Minibinder mutations against an Aquimarina DUF4375 protein

The target is the DUF4375 domain-containing protein from Aquimarina.

Target sequence: MRVFGSLLLMIMIMTHNLYAQDMEAIREGFKNASSSELKSDSFLELTERAYQETKTPLMQGYYGVALAVNASFANNIFSKIGDFNKGKKQIDKAISKAKDNIELRMIRLSVQANAPKIAGYYKNIDEDKSFLLSHIDKVEDKELKQFIKGFMENTDVF

Starting binder: SEKEKLEKIVRKMIKYLENDESNIKELLEEIEEEEDDDDDDDEDEEEEYEDVLEFYDIVEKVYEKTGDPDEVVEALLEFLDFFENFPDRL

Backbone model:
């Protein structure tokens, strides 16, 4: 019996630590993904794997923004537009599944606030901006709150 | 330059739209002749074809709204500039 109790505790500790490290890595990758092709490719690989393994709306949203950012490094304008459109489709699908997720609203705003109107991806800027402003103080997760506040301080729409 | 290539592509697409042309394969062949063929990547041909169609749809929508080829070129150059100047930090 002691062996089984210790094994269960070790499994719980290992899985908890892996989840916390994964979210920190994803959020850091998000902040730096556009700074180079290498970082963009790494973030896309990370988020694609995270989405495939979890199937959560949040990981779908991160996969979507990874696609949108990586589009800037595609070889030609056709691939840039195609990859960007794949990204926005994933973001929109993710939000349709979890409309009240503040992190997903931040993700959509990060893309829409930087995209030109011709990209056809601007219609939710005011909605998501208002959602972040009205809900940020209600976030109990301190790390998440600080992450989103950092985004809001660095984004010109605020 | 990439901007000069983009302008040529957009103006060819507009000429197809003005002539009421529907043979997208012929348009694709003209665009491929203007692309540098040093990209021998064996990417999915269906995906590349879909990307060009999405681009063509954008050109068509902007041309329908503006009616001015120069405005269409300017709008697509703005789109390219967005990709080239994406913020370093999100």
């Amino acid at each position: 019996m002691r062996v089984f109790g210790s094994l269960l505790l070790m499994i719980m500790i290992m899985t908890h630590n892996l989840y916390a490290q994964d979210m920190e890595a994803i959020r850091e990758g998000f902040k730096n993904a556009s700074s180079s092709e290498l970082k963009s490719d790494s973030f896309l690989e990370l988020t694609e794997r995270a989405y495939q393994e979890t199937k959560t709306p949040l990981m779908q949203g991160y996969y979507g923004v990874a696609l949108a950012v990586n589009a800037s490094f595609a070889n030609n304008i056709f691939s840039k537009i195609g990859d960007f459109n794949k990204g926005k489709k994933q973001i929109d699908k993710a939000i349709s599944k979890a409309k009240d997720n503040i992190e997903l609203r931040m993700i959509r705003l990060s893309v829409q606030a930087n995209a030109p109107k011709i990209a056809g991806y601007y219609k939710n800027i005011d909605e998501d901006k208002s959602f972040l402003l009205s809900h940020i103080d209600k976030v109990e997760d301190k790390e998440l709150k600080q992450f989103i506040k950092g985004f809001m301080e660095n984004t010109d729409v605020f | 330059s990439e901007k000069e290539k983009l302008e040529k592509i957009v103006r060819k697409m507009i000429k197809y739209l003005e002539n009421d042309e529907s043979n997208i394969k012929e348009l694709l062949e003209e665009i491929e002749e203007e692309e540098d063929d040093d990209d021998d990547d064996d990417e999915d041909e269906e995906e590349e074809y879909e990307d060009v169609l999405e681009f063509y749809d954008i050109v068509e929508k902007v041309y329908e709204k503006t009616g001015d080829p120069d405005e269409v070129v300017e709008a697509l150059l703005e789109f390219l500039d967005f990709f080239e100047n994406f913020p370093d930090r999100l």

Every structure here is computed, and every outcome comes from comparing predicted interfaces rather than from measurement.

Candidate 1 is E48Q+R89I. Binder E48, in helix 3, has no steady target contact; R89, in the tail loop, lies against the like-charged target K31 and hydrogen-bonds to target N32. For this binder, the pair is predicted to be binding-neutral. Q48 stays uninvolved and I89 meets target N114, so relief of repulsion may offset the lost hydrogen bond. The starting design remains the baseline.

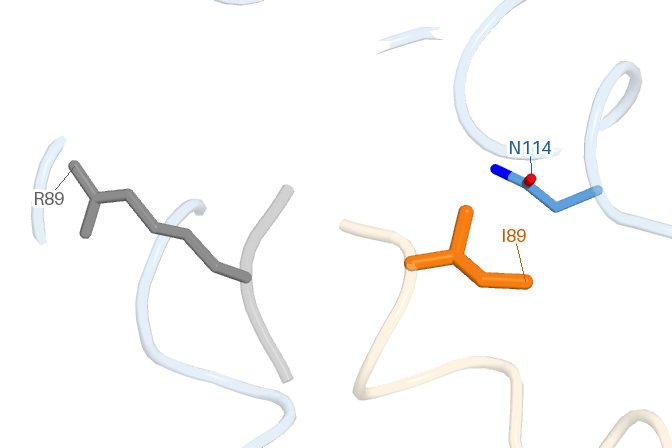
R89I near target N114, with the old binder overlaid on the new pose (old side chain gray, new orange, target residues blue). The close-ups each come from a single predicted structure, whose polar contacts are dashed; the description keeps to bonds found in a majority of the models.

Candidate 2 is F82W, in helix 4, where the phenylalanine rests on target F84, N114, A115 and P116. Predicted binding under F82W is preserved. Tryptophan keeps these neighbors and hydrogen-bonds to the target N114 backbone, without evident benefit. The baseline is unchanged.

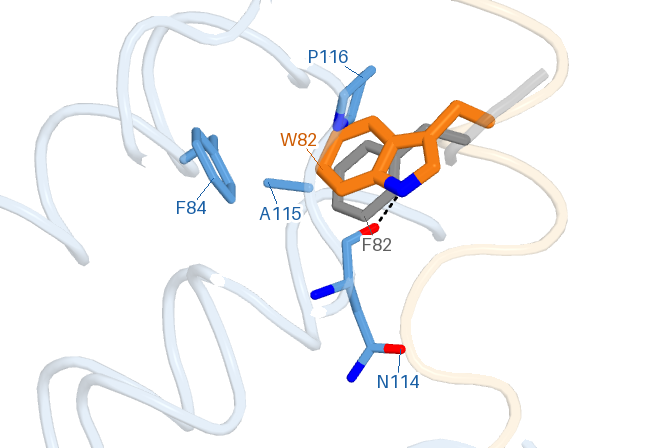
F82W among target F84, N114, A115 and P116.

Candidate 3 is V52S, at a helix 3 valine touching target F78. The variant is expected to bind about as strongly as the baseline. Serine still reaches that ring, suggesting that valine's hydrophobicity is dispensable. The mutation is not kept.

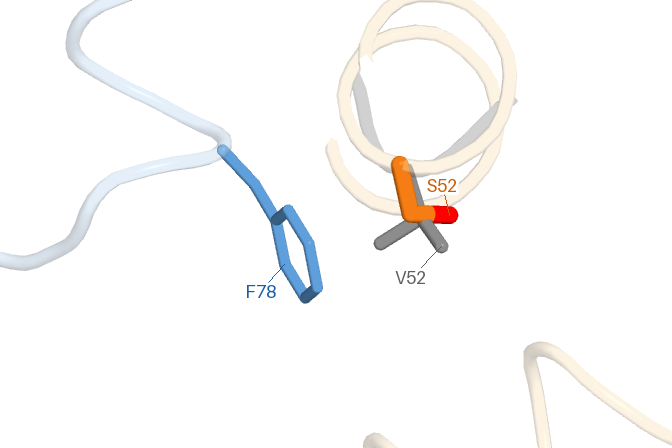
V52S beside target F78.

Candidate 4 is V52W+F55W+P87H. In helix 3, V52 touches target F78, and F55 covers target I77, F78 and I81; tail residue P87 contacts target N114 and makes a backbone hydrogen bond to target S34. Next to the baseline, the variant is predicted to bind far worse and is dropped. It cannot be placed reliably, so its contacts are unknown. Two tryptophans may crowd target F78, though the lost proline could also matter.

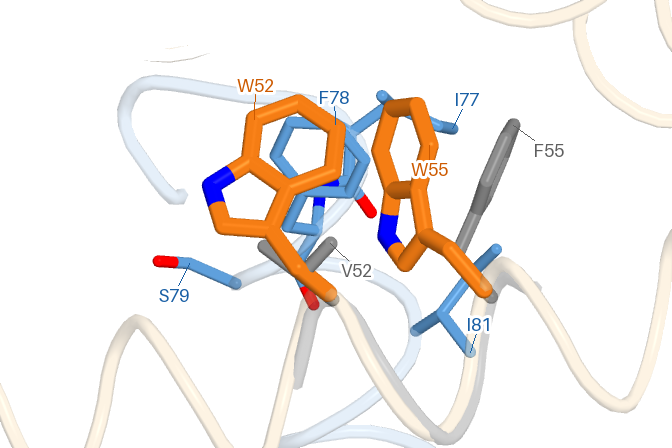
F55W and V52W overlaid on the earlier design's pose, with target I77, F78, S79 and I81.

Candidate 5 is E35M+D51N+R89I. Binder E35 in helix 2 grazes target F78, D51 in helix 3 lies against it, and R89 contacts target K31 and N32. Predicted binding goes up, making this the baseline. M35 lies across target N76 and F78, N51 retains target F78, and I89 reaches target F30, V69 and S110. Uncharged side chains plausibly suit these largely hydrophobic patches, but no single mutation can be credited.

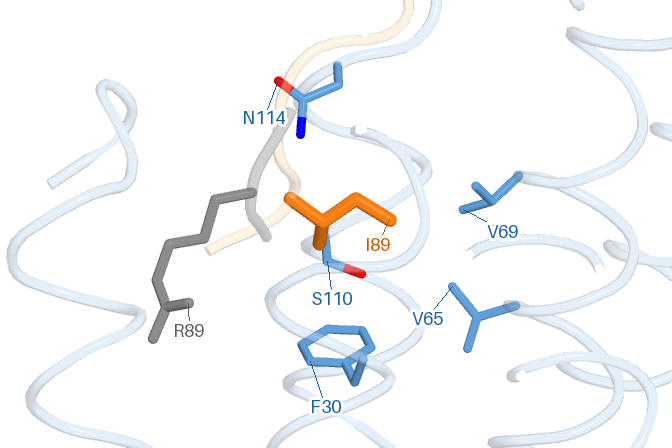
R89I with target F30, V65, V69, S110 and N114, the old binder overlaid on the new pose.

Candidate 6 is F83M+F86Y. Binder F83, in helix 4, sits in a pocket of target A71, S72, I77, K80, I81 and F84; tail residue F86 touches target V69. For this binder, the pair hinders predicted binding and is set aside. M83 gains a backbone hydrogen bond to target S72 but loses target I77 and I81, while Y86 adds target V111. Poorer pocket filling is a likely cause, though the tyrosine may contribute.

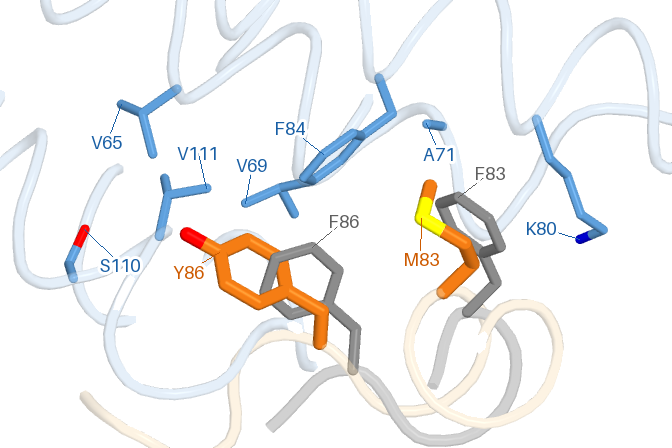
F83M and F86Y with target V69, A71, K80, F84 and V111.

Candidate 7 is L6Y+D88H. Binder L6, in helix 1, leans on target I77, and tail residue D88 skims target K31 and S34. Modelled binding under these mutations is impaired, so the baseline stands. Y6 keeps target I77 and hydrogen-bonds to its backbone, while H88 remains peripheral. Binder L76 and L80 lose target I118 and K80 respectively, so a shift of helix 4 may outweigh the new bond.

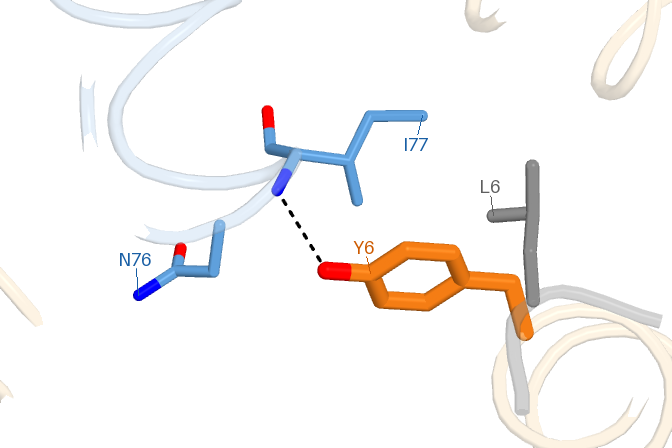
L6Y beside target N76 and I77.

Candidate 8 is I31S+E54Q. Binder I31, in helix 2, touches target F78; E54, in helix 3, hydrogen-bonds to target N85. The variant is predicted to bind more strongly than the baseline and replaces it. Both new residues keep the same partners, so contacts do not explain the gain. Less negative charge on this acidic binder is one possibility.

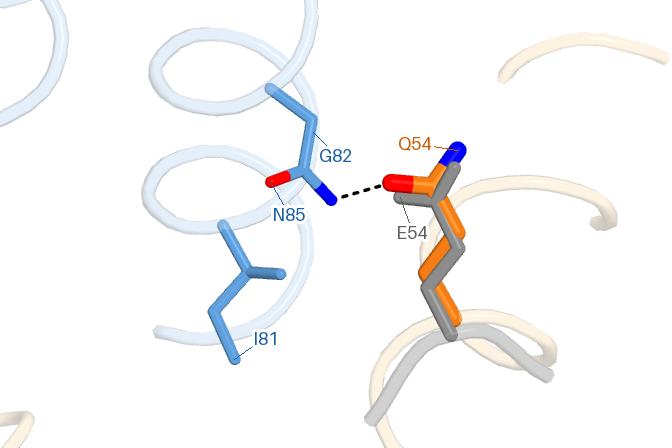
E54Q with target I81, G82 and N85.

Candidate 9 is F82W on the current baseline, where F82 still meets target F84, N114, A115 and P116. Next to the baseline, the variant is computed to bind better, and it is carried forward. W82 again hydrogen-bonds to the target N114 backbone, while binder I89 picks up target F30 and V69, and binder L90 gains target K31. The same bond brought no gain in candidate 2, so the benefit seems to depend on the surrounding sequence, perhaps through the tail.

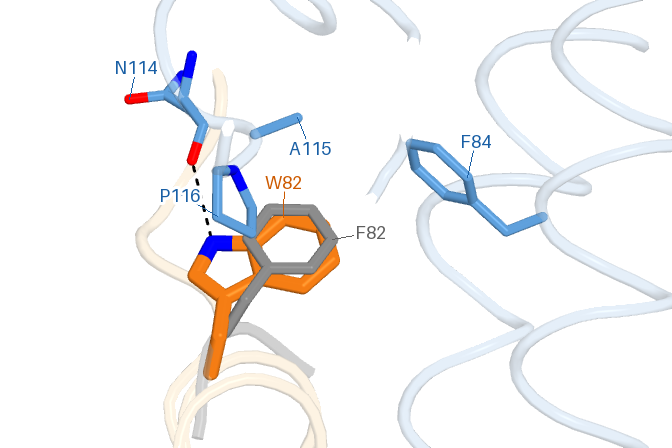
F82W against target F84, N114, A115 and P116.

Candidate 10 is V62K, at a helix 3 valine touching target I118. Predicted binding stays put, as does the baseline. Lysine keeps the contact, probably through the hydrocarbon part of its side chain.

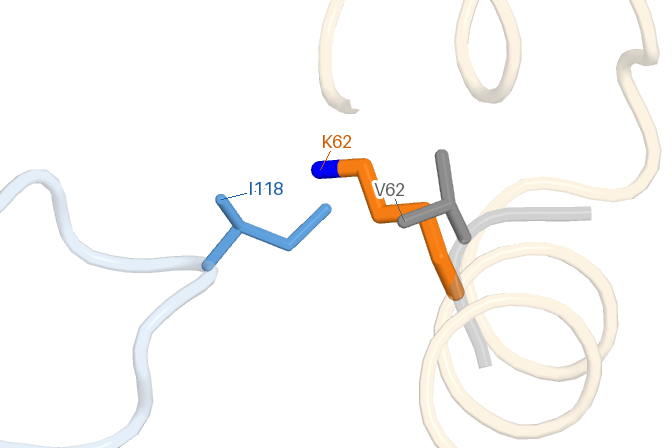
V62K beside target I118.

Candidate 11 is E2I+I89F. Binder E2, in helix 1, hydrogen-bonds to the target I77 backbone, and I89 rests on target F30 and V69. For this binder, the pair is modelled as binding-neutral and is not kept. I2 has no lasting contact, whereas F89 spreads further onto target V65, S110 and V111. Loss and gain may cancel, or both may be minor.

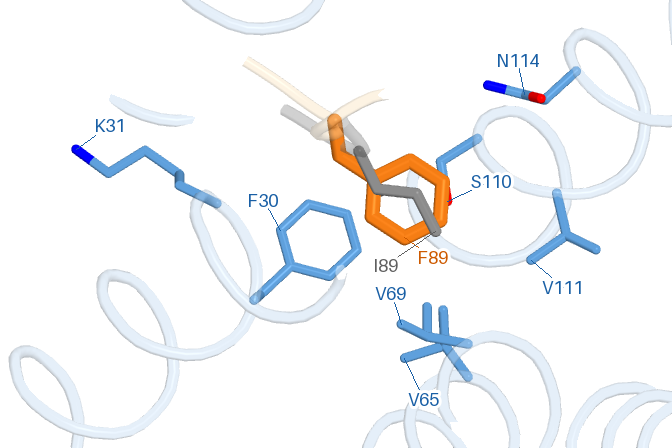
I89F with target F30, V65, V69, S110 and V111.

Candidate 12 is F83Y+D88E. Binder F83 fills its pocket between target A71 and F84, and D88 now hydrogen-bonds to target S34. Predicted binding under this pair is severely impaired, and the baseline stays. Y83 retains only target I77 and K80, and E88 loses the hydrogen bonding. The pocket may have no room for a hydroxyl, but the two effects are not separated.

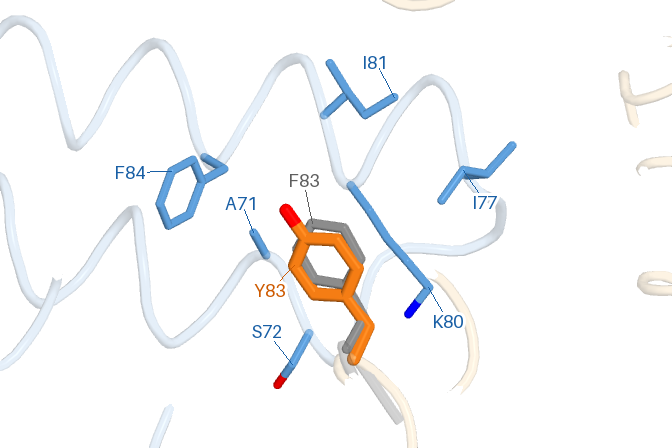
F83Y with target A71, S72, I77, K80, I81 and F84.

Candidate 13 is F83V, changing that pocket residue alone. The variant is expected to bind far less strongly than the baseline and is discarded. Valine reaches only target S72 and K80. It appears too short for the hydrophobic walls that phenylalanine spans.

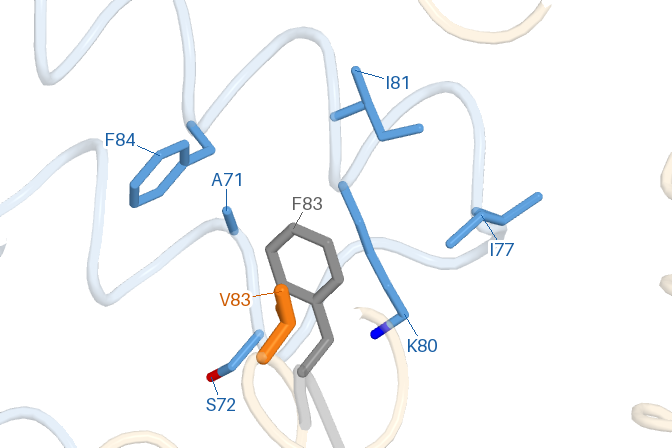
F83V with target A71, S72, I77, K80, I81 and F84.

Candidate 14 is I9N+F55L. Binder I9, in helix 1, touches target F78, and F55 covers target I77, F78 and I81. Next to the baseline, the variant is predicted to bind much worse and is dropped. No dependable complex emerges. A polar residue and a smaller one may together weaken the cradle around target F78, or the binder's own core.

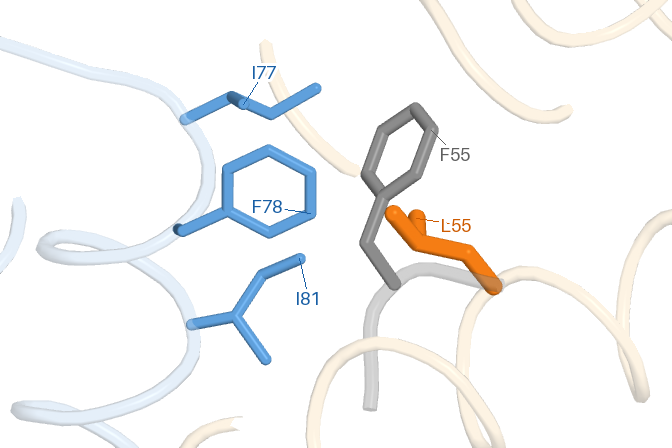
F55L with target I77, F78 and I81.

Candidate 15 is E32I+D36N. Binder E32, in helix 2, only brushes target F78, as D36 in the following loop does target N76. Computed binding goes up, and this becomes the baseline. Both positions remain marginal, while binder E2 gains target N76, and binder I89 and L90 lose target F30 and K31 respectively. These contacts offer no clear explanation; removing acids from the rim may help.

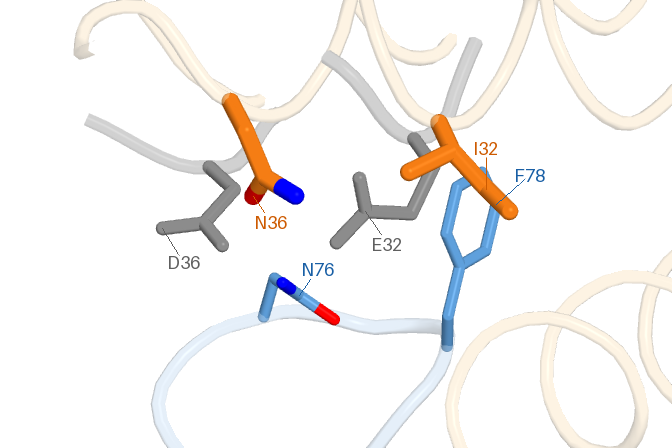
D36N and E32I near target N76 and F78.

Candidate 16 is L6V+D88K. Binder L6 now only grazes target I77, and D88 hydrogen-bonds to target S34. Predicted binding under this pair is preserved, and the baseline holds. V6 stays marginal, K88 gives up the bond, and binder L76 and F83 lose target I118 and I77 respectively. The bond to target S34 therefore seems dispensable.

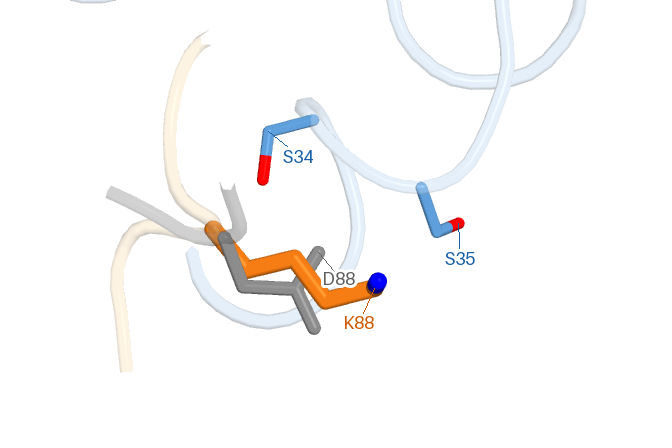
D88K near target S34 and S35.

The best design is candidate 15, which carries I31S+E32I+E35M+D36N+D51N+E54Q+F82W+R89I. Its interface is modelled confidently, and it is predicted to bind far better than the start.

Final binder: SEKEKLEKIVRKMIKYLENDESNIKELLEESIEEMNDDDDDDEDEEEEYENVLQFYDIVEKVYEKTGDPDEVVEALLEFLDWFENFPDIL

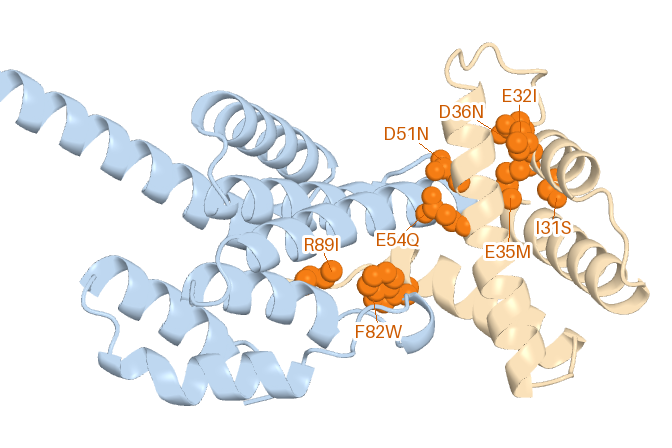
The final complex, with the target pale blue, the binder pale orange and side chains that differ from the start as orange spheres.

For this target, the predictions favor a hydrophobic center with a less acidic rim. The clearest preference is phenylalanine at binder position 83, in the pocket of target A71, S72, I77, K80, I81 and F84. Binder I9, M35 and F55 surround target F78, while binder I58, L76 and F79 cover target I118, though none of these is tested alone. Tryptophan at 82 can help beside target N114, depending on context, and a hydrophobic residue at 89 appears to suit the surface near target S110 and V111.

Uncharged replacements for the acids at binder positions 32, 35, 36, 51 and 54 are favored, although only tested in combinations. Position 52 tolerates serine, and 62 tolerates lysine. The predictions argue against valine at 83, and against the combinations containing methionine or tyrosine there, tyrosine at 6, tryptophans at 52 and 55, or asparagine at 9 with leucine at 55. An added hydrogen bond does not reliably improve predicted binding, especially when hydrophobic packing is lost alongside it.